Q: Which surface does this nanobody cover on its target, the cyanophage baseplate Pam3 plug gp18 domain-containing protein from Photorhabdus?

Target: MAGIVEIPLSPINQQFDVQLDGINYKMKLIWRDIAGWILDIMTSDSEPIVTGLPLIFGANLLEQYRHLGFNGSLIFYGDINQEKPLRSNLGEEDKLYFITN

Starting binder: QWQLVESGGGLVQAGGSLRLSCTASGFTEEINIMGWYRQTAGNEREWVALIFKGGGTEYADSVKGRFTISRDNAKNTVYLQMNSLKPEDTAVYYCTALARNPATGQYRQYWGQGTPVTVSS

Computed backbone of the complex, before any changes:
Amino acid sequence: MAGIVEIPLSPINQQFDVQLDGINYKMKLIWRDIAGWILDIMTSDSEPIVTGLPLIFGANLLEQYRHLGFNGSLIFYGDINQEKPLRSNLGEEDKLYFITN
Amino acid sequence: QWQLVESGGGLVQAGGSLRLSCTASGFTEEINIMGWYRQTAGNEREWVALIFKGGGTEYADSVKGRFTISRDNAKNTVYLQMNSLKPEDTAVYYCTALARNPATGQYRQYWGQGTPVTVSS
Repeated sequence: MAGIVEIPLSPINQQFDVQLDGINYKMKLIWRDIAGWILDIMTSDSEPIVTGLPLIFGANLLEQYRHLGFNGSLIFYGDINQEKPLRSNLGEEDKLYFITN
Repeated sequence: QWQLVESGGGLVQAGGSLRLSCTASGFTEEINIMGWYRQTAGNEREWVALIFKGGGTEYADSVKGRFTISRDNAKNTVYLQMNSLKPEDTAVYYCTALARNPATGQYRQYWGQGTPVTVSS
């Protein structure tokens, strides 16, 4: 089913369950001082799928992982005047979207 | 009450151009994304082009370099300029908006009625 969803985030280290295109995953976000926000995606049983994804603006974060069966694009977008995301903007100005085909 | 009103579809020869428009009105929620999907007969809708709050744009690979999405904030209108059209661009084009209630964080995706585009060879 075609659609756009926002994955709600807060500017804290977090782990949560999320459903993308009907499939349940876990996501983990950790702030690292130099690298910024880092995303891991896991199965519902916490088996790793993709680890160490930096949240960067304006690109499909899953571009290199199309073979893993994601039916959509994961796009992080926020304040276009910032060269890199600020810690405090996560889930506020800076938002994560899943765009299904 | 909310509306997404599309215009600009029609019949065009291959290599030609069309410009689609979509005007949003009556939304009480914050619109975070507007854009276009399209649907060919017998297939699911597929995304074409999106424009984000703040002006960023994204395009499906099949239309990059040929289509351009833009916004006129004064008119609350999004445009899709479609150049170098091919017969495979024939589809019903749907305007869409993703809006978020800022008090609750809940989102909802809205759809227009669709505007048909036919590209003849």

A: It covers a patch of strands, with hydrophobic and aromatic side chains at the centre and charged ones around the edge. All structures and binding effects here are computed predictions, not measurements. Numbering is sequential along each chain, rather than by an antibody scheme. Each design is built on and compared with the reference, the best design so far.

Q: The first edits are I to V at position 33, E to Q at position 58 and L to Y at position 98. Binder I33 and L98 rest on target I4 and Y97, and binder E58 on target I75. Does the variant hold on any differently?

A: Yes, it is predicted to hold on better and becomes the reference. The old contacts remain. Binder Q58 adds hydrogen bonds to target Y77 and the G58 backbone, while binder Y98 adds one to the target E6 backbone. These bonds may help, but no single edit can take the credit.

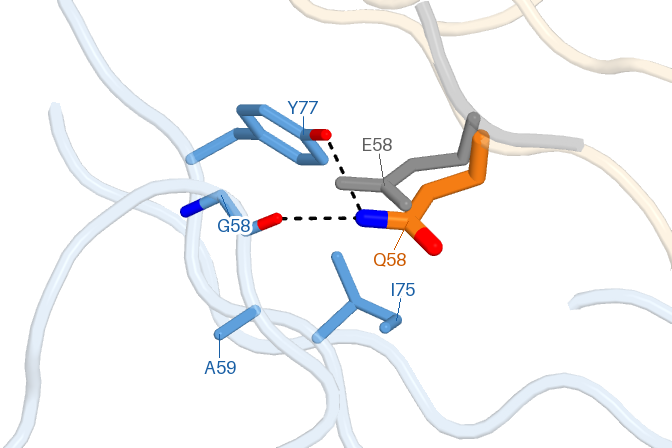
E to Q at position 58 near target G58, I75 and Y77, with the old side chain gray, the new one orange and target residues blue. The close-ups each come from a single predicted structure, whose polar contacts are dashed; the description keeps to bonds found in a majority of the models.

Q: Binder Y98, in CDR3, lies against target I4, E6 and Y97. Does Y to K at position 98 improve binding?

A: No, predicted binding is far worse, with no reliable pose. Although target E6 is acidic, placing a charge beside its hydrophobic neighbours probably costs too much.

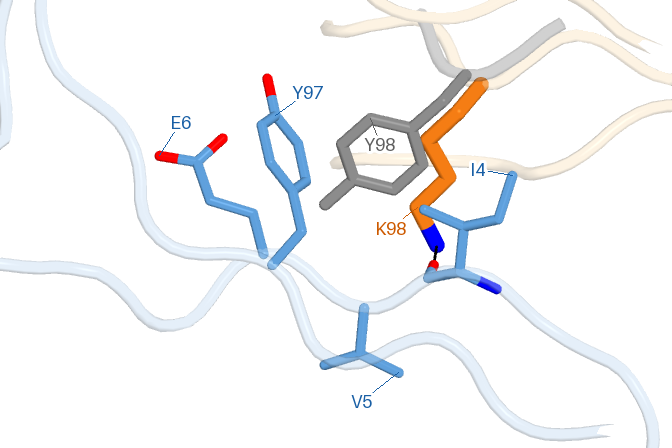
Y to K at position 98, beside target I4, E6 and Y97.

Q: Binder V33, in CDR1, touches target I4 and Y97. Is V to G at position 33 favourable or unfavourable?

A: Strongly unfavourable in the prediction, and the binder's placement becomes uncertain. Glycine probably leaves a hollow over these residues and may loosen the loop.

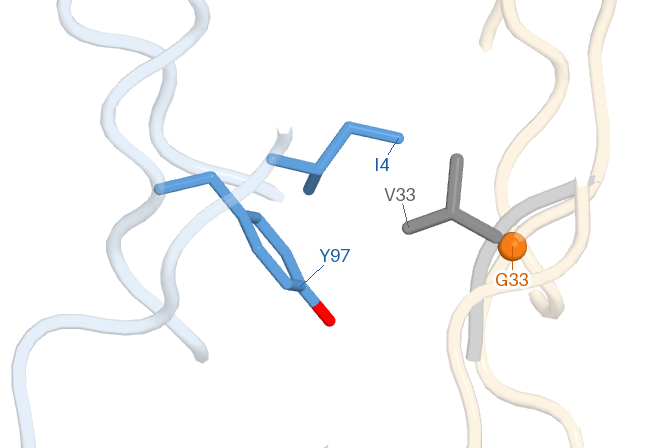
V to G at position 33, overlaid on the reference pose near target I4 and Y97.

Q: Take L to V at position 50, F to R at position 52 and Y to H at position 107. Binder L50 meets target I4 and I99, binder F52 meets target Y77, Y97 and I99, and binder Y107 grazes target E6. Would these edits disrupt binding?

A: Yes, modelled binding is badly disrupted, and no convincing complex emerges. Arginine among nonpolar side chains is a plausible cause, though the other edits may contribute.

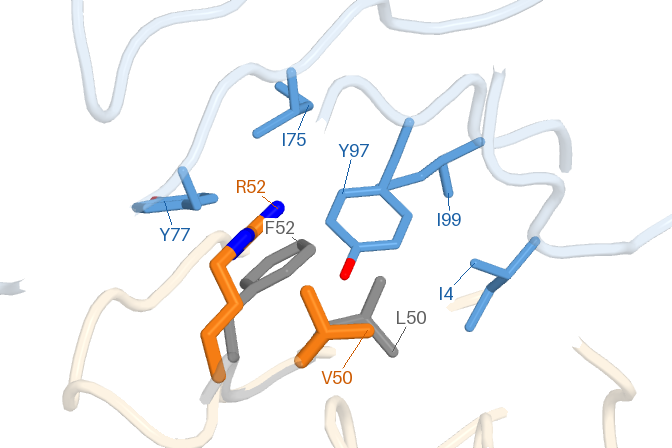
F to R at position 52 and L to V at position 50, near target I4, Y77, Y97 and I99.

Q: Binder A99 has no stable target contact, and binder Y107 only brushes target E6. Do A to V at position 99 and Y to S at position 107 cost us anything?

A: No, predicted binding improves, and both edits join the reference. Neither new residue makes a steady contact, but binder R100 gains a salt bridge with target E6. The benefit may be indirect, through the shape of CDR3.

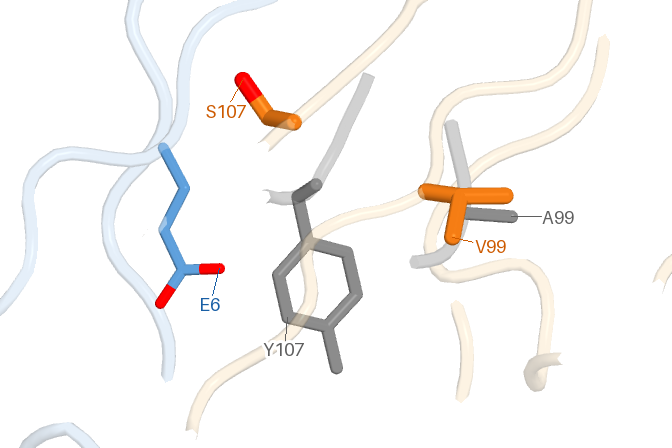
Y to S at position 107 and A to V at position 99, with target E6.

Q: Binder F52 sits against target Y77 and Y97, while binder G55 just reaches target I80. Is the effect of F to Y at position 52 with G to E at position 55 positive, negative or null?

A: Negative for predicted affinity. Binder Y52 keeps both aromatic partners, but E55 finds no steady one. Hydrogen bonds from binder G54 to target I80 and from binder Q58 to target Y77 disappear, suggesting that CDR2 fits less well.

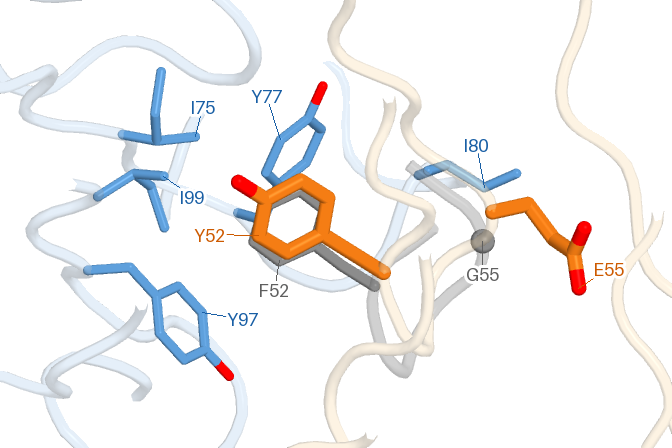
F to Y at position 52 and G to E at position 55, near target Y77, I80 and Y97.

Q: Now try F to L at position 52 and G to Y at position 54. Binder F52 contacts the same two tyrosines, and binder G54 shares a backbone hydrogen bond with target I80. Does the hold change?

A: Yes, the predicted hold is far weaker, with no dependable pose. Losing the aromatic ring, crowding the glycine's position, or both could be responsible.

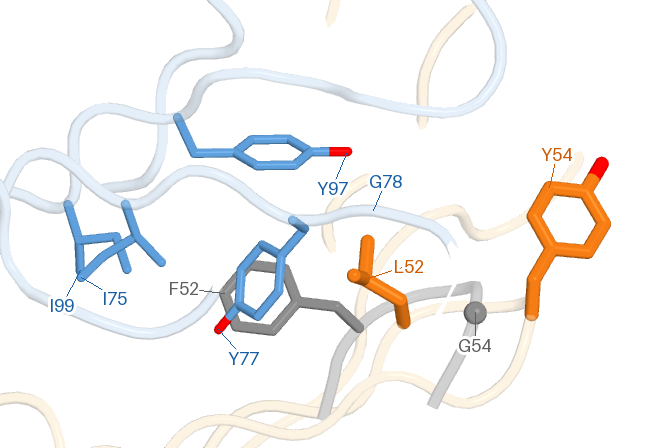
F to L at position 52 and G to Y at position 54, near target Y77, G78 and Y97.

Q: Binder P102 makes no lasting contact with the target. Does P to R at position 102 improve binding?

A: Yes, computed binding improves, and R102 enters the reference. It only skims target E93, but binder Y98 gains a hydrogen bond to target E6, and binder R100 one to the target G91 backbone. Binder G54 loses its bond to target I80. Replacing proline may let CDR3 settle better, and a positive charge may suit this acidic edge.

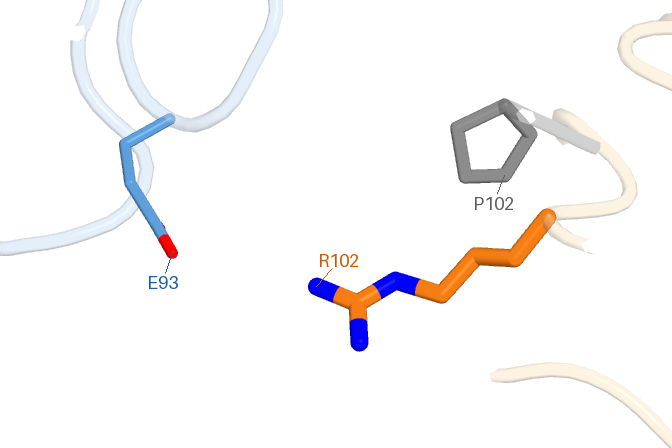
P to R at position 102 near target E93, with the old binder overlaid on the new pose.

Q: Binder G56 lightly touches target Y77. Is G to Q at position 56 favourable or unfavourable?

A: Unfavourable, by prediction. The glutamine leans on target Y77 and hydrogen bonds to the G78 backbone, but the two bonds just gained by CDR3 vanish. The local gain may come at the expense of fit elsewhere.

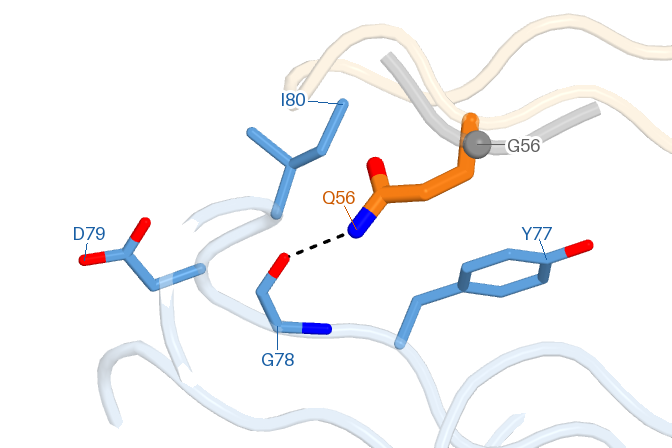
G to Q at position 56, beside target Y77 and G78.

Q: Binder F52 rests on target Y77 and Y97. Binder Q58 covers target I75 and bonds to target Y77 and G58. Would F to I at position 52 with Q to D at position 58 disrupt binding?

A: Yes, severely in the prediction, which yields no trustworthy pose. Branched isoleucine may fit the tyrosines poorly, and aspartate would put a charge near hydrophobic target I75. Their effects cannot be separated.

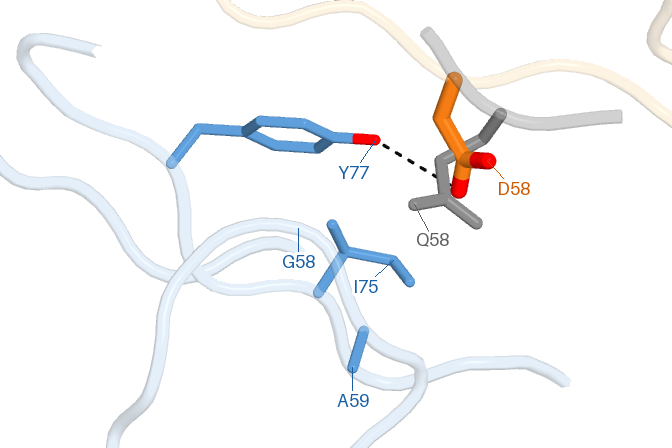
Q to D at position 58, near target G58, I75 and Y77.

Q: Binder Q109 lies along target G3 and I4, hydrogen bonding to the I4 backbone. Does Q to V at position 109 cost us anything?

A: No, it gains predicted binding and is carried forward. Valine gives up that bond and nestles against target A2 and I4, while binder K53 gains a salt bridge with target D79. Either the nonpolar packing or the distant bridge might explain the gain.

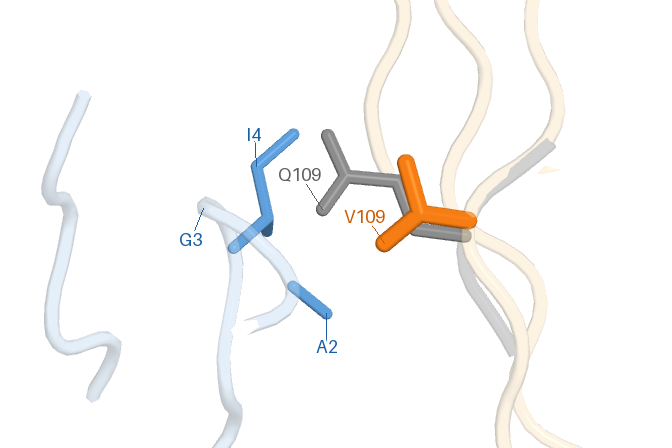
Q to V at position 109, beside target A2, G3 and I4.

Q: Consider F to K at position 52, Q to M at position 58 and V to W at position 109. The old residues touch, respectively, target Y77 and Y97; G58, I75 and Y77; and A2 and I4. Is the effect positive, negative or null?

A: Strongly negative for computed affinity, with the pose left unresolved. Burying lysine may be costly, although bulky tryptophan or the methionine could also interfere.

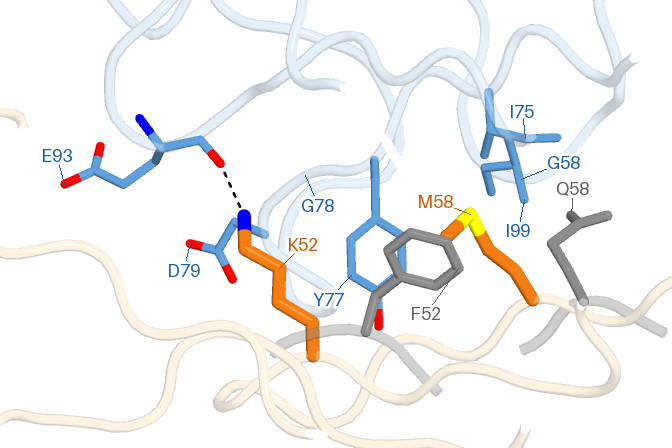
Q to M at position 58 and F to K at position 52, near target I75, Y77 and I99.

Q: Binder Y98 contacts target I4, E6 and Y97. With Y to G at position 98, does the binder hold on any differently?

A: Not really; predicted binding is about the same, and the reference keeps tyrosine. Glycine makes no steady contact, but binder N32 now touches target Y97 and bonds to target E6, perhaps compensating. This suggests that lysine's trouble here comes from what it introduces more than from the missing ring.

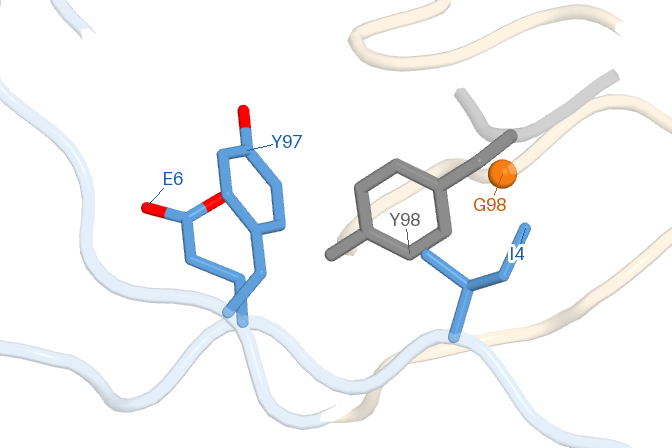
Y to G at position 98, near target I4, E6 and Y97.

Q: Binder G54 brushes the target loop from G78 to N81. Does G to H at position 54 improve binding?

A: No, modelled binding worsens. Histidine presses against target G78 and D79 and hydrogen bonds to target E93, but binder K53 loses its salt bridge with target D79. The ring may displace a more useful interaction.

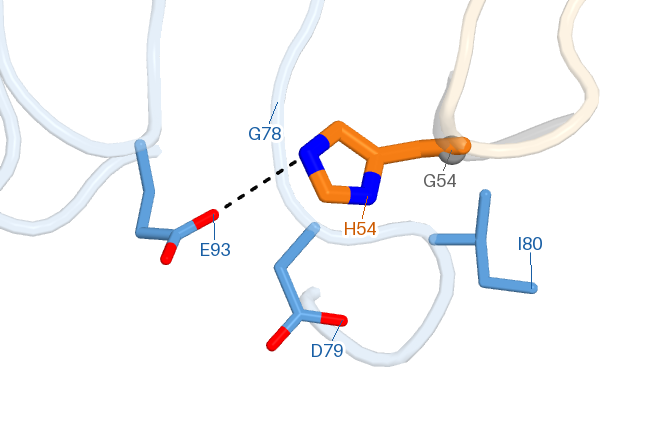
G to H at position 54, beside target G78, D79 and E93.

Q: Binder K53 pairs with target D79, and binder G56 grazes target Y77. Is K to H at position 53 with G to L at position 56 favourable or unfavourable?

A: The prediction is unfavourable. Leucine contacts target G58 and Y77, while histidine scarcely reaches Y77 and forms no salt bridge. Binder T57 and Q58 also lose hydrogen bonds to target Y77. These polar losses probably outweigh the added packing.

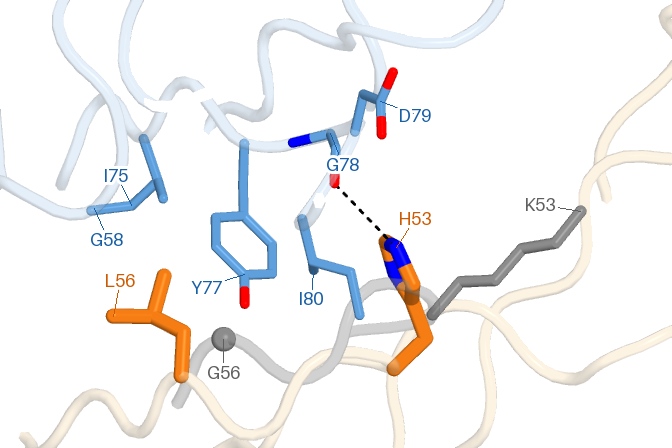
G to L at position 56 and K to H at position 53, near target G58, Y77 and D79.

Q: Binder T96 makes only glancing contact with target I4. Would T to L at position 96 disrupt binding?

A: Yes, binding is expected to weaken. Both the new leucine and binder L50 gain packing against target I4, so the contacts do not explain the result.

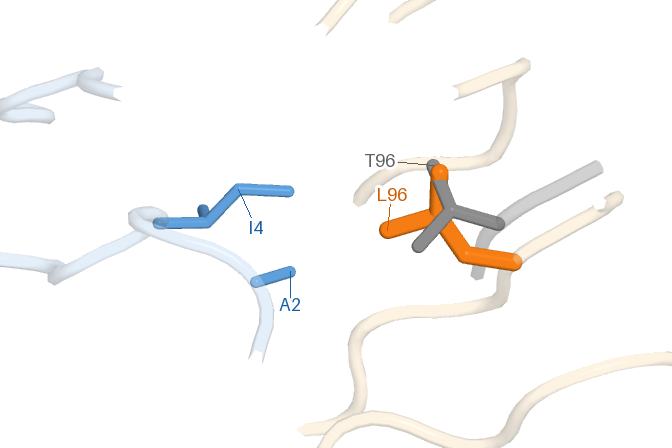
T to L at position 96, near target A2 and I4.

Q: Binder Q58 engages target G58, I75 and Y77, and binder Y98 engages target I4, E6 and Y97. Do Q to N at position 58 and Y to L at position 98 cost us anything?

A: Yes, predicted binding falls, so the reference stands. Asparagine keeps both hydrogen bonds but no longer packs against target Y77, and leucine misses target E6. Binder K53 also loses its salt bridge. Any of these losses could matter.

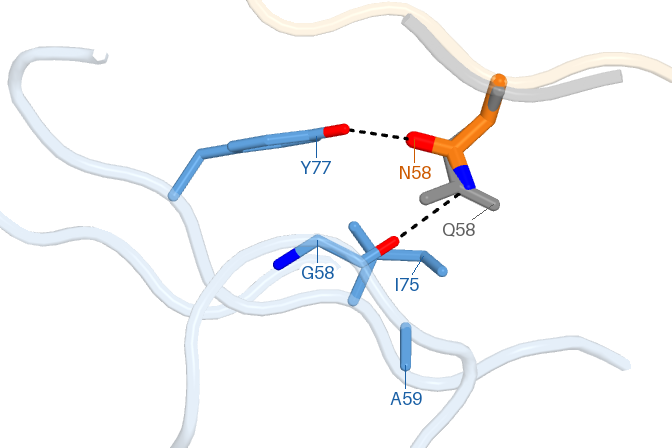
Q to N at position 58, beside target G58, I75 and Y77.

Q: Take Q to L at position 58, Y to L at position 98 and V to Q at position 109. Binder Q58 and Y98 start with those same partners, and binder V109 touches target A2 and I4. Is the effect positive, negative or null?

A: Positive for predicted affinity, making this the reference. Binder L58 rests on target I75 without glutamine's hydrogen bonds, binder L98 covers target I4 and Y97, and binder Q109 regains its bond to the target I4 backbone. Nonpolar packing may be enough at position 58, but the gain belongs to the combination.

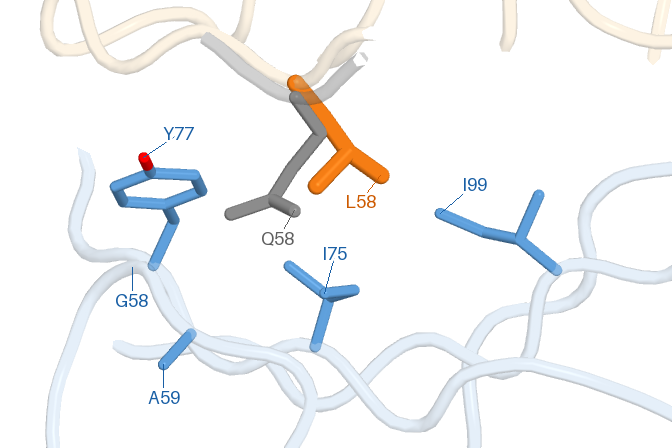
Q to L at position 58, near target I75, Y77 and I99.

Q: Which design is best overall?

A: That one, with predicted binding far better than the start. It differs from the starting binder by carrying V33, L58, V99, R102 and S107; positions 98 and 109 are back to their original residues.

Final binder: QWQLVESGGGLVQAGGSLRLSCTASGFTEEINVMGWYRQTAGNEREWVALIFKGGGTLYADSVKGRFTISRDNAKNTVYLQMNSLKPEDTAVYYCTALVRNRATGQSRQYWGQGTPVTVSS

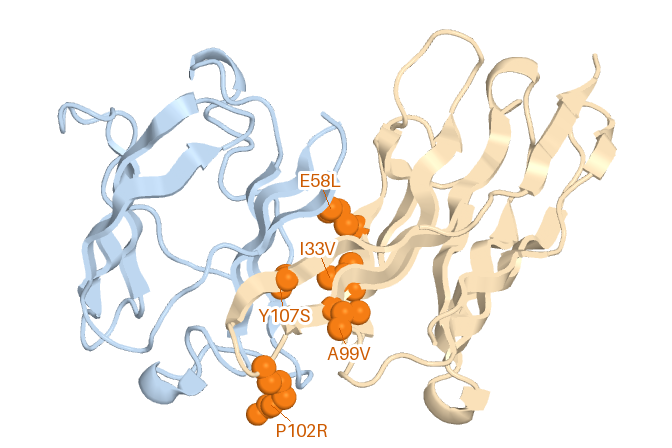
The final complex, with the target pale blue, the binder pale orange and side chains that differ from the start as orange spheres.

Q: What does this target want from a binder?

A: The predictions favour nonpolar cover for target I4, I75, Y77, Y97 and I99, supplied by binder V33, F52, L58 and L98 along with framework Y37, W47 and L50. Polar contacts surround this core. Binder K53 and R100 form salt bridges with target D79 and E6, respectively, while binder Y37 and Q109 hydrogen bond to the backbone near the target's N-terminus.

They favour an aliphatic side chain at binder position 33, arginine over proline at 102, and keeping F52, although every replacement there comes with other edits. Depending on the surrounding sequence, position 58 accepts glutamine or leucine, 98 tyrosine or leucine, and 109 glutamine or valine.

They argue against charges in the hydrophobic core, glycine at 33, leucine at 96 and larger residues in place of the CDR2 glycines at 54 to 56, where a new local contact can come with losses elsewhere and weaker predicted binding.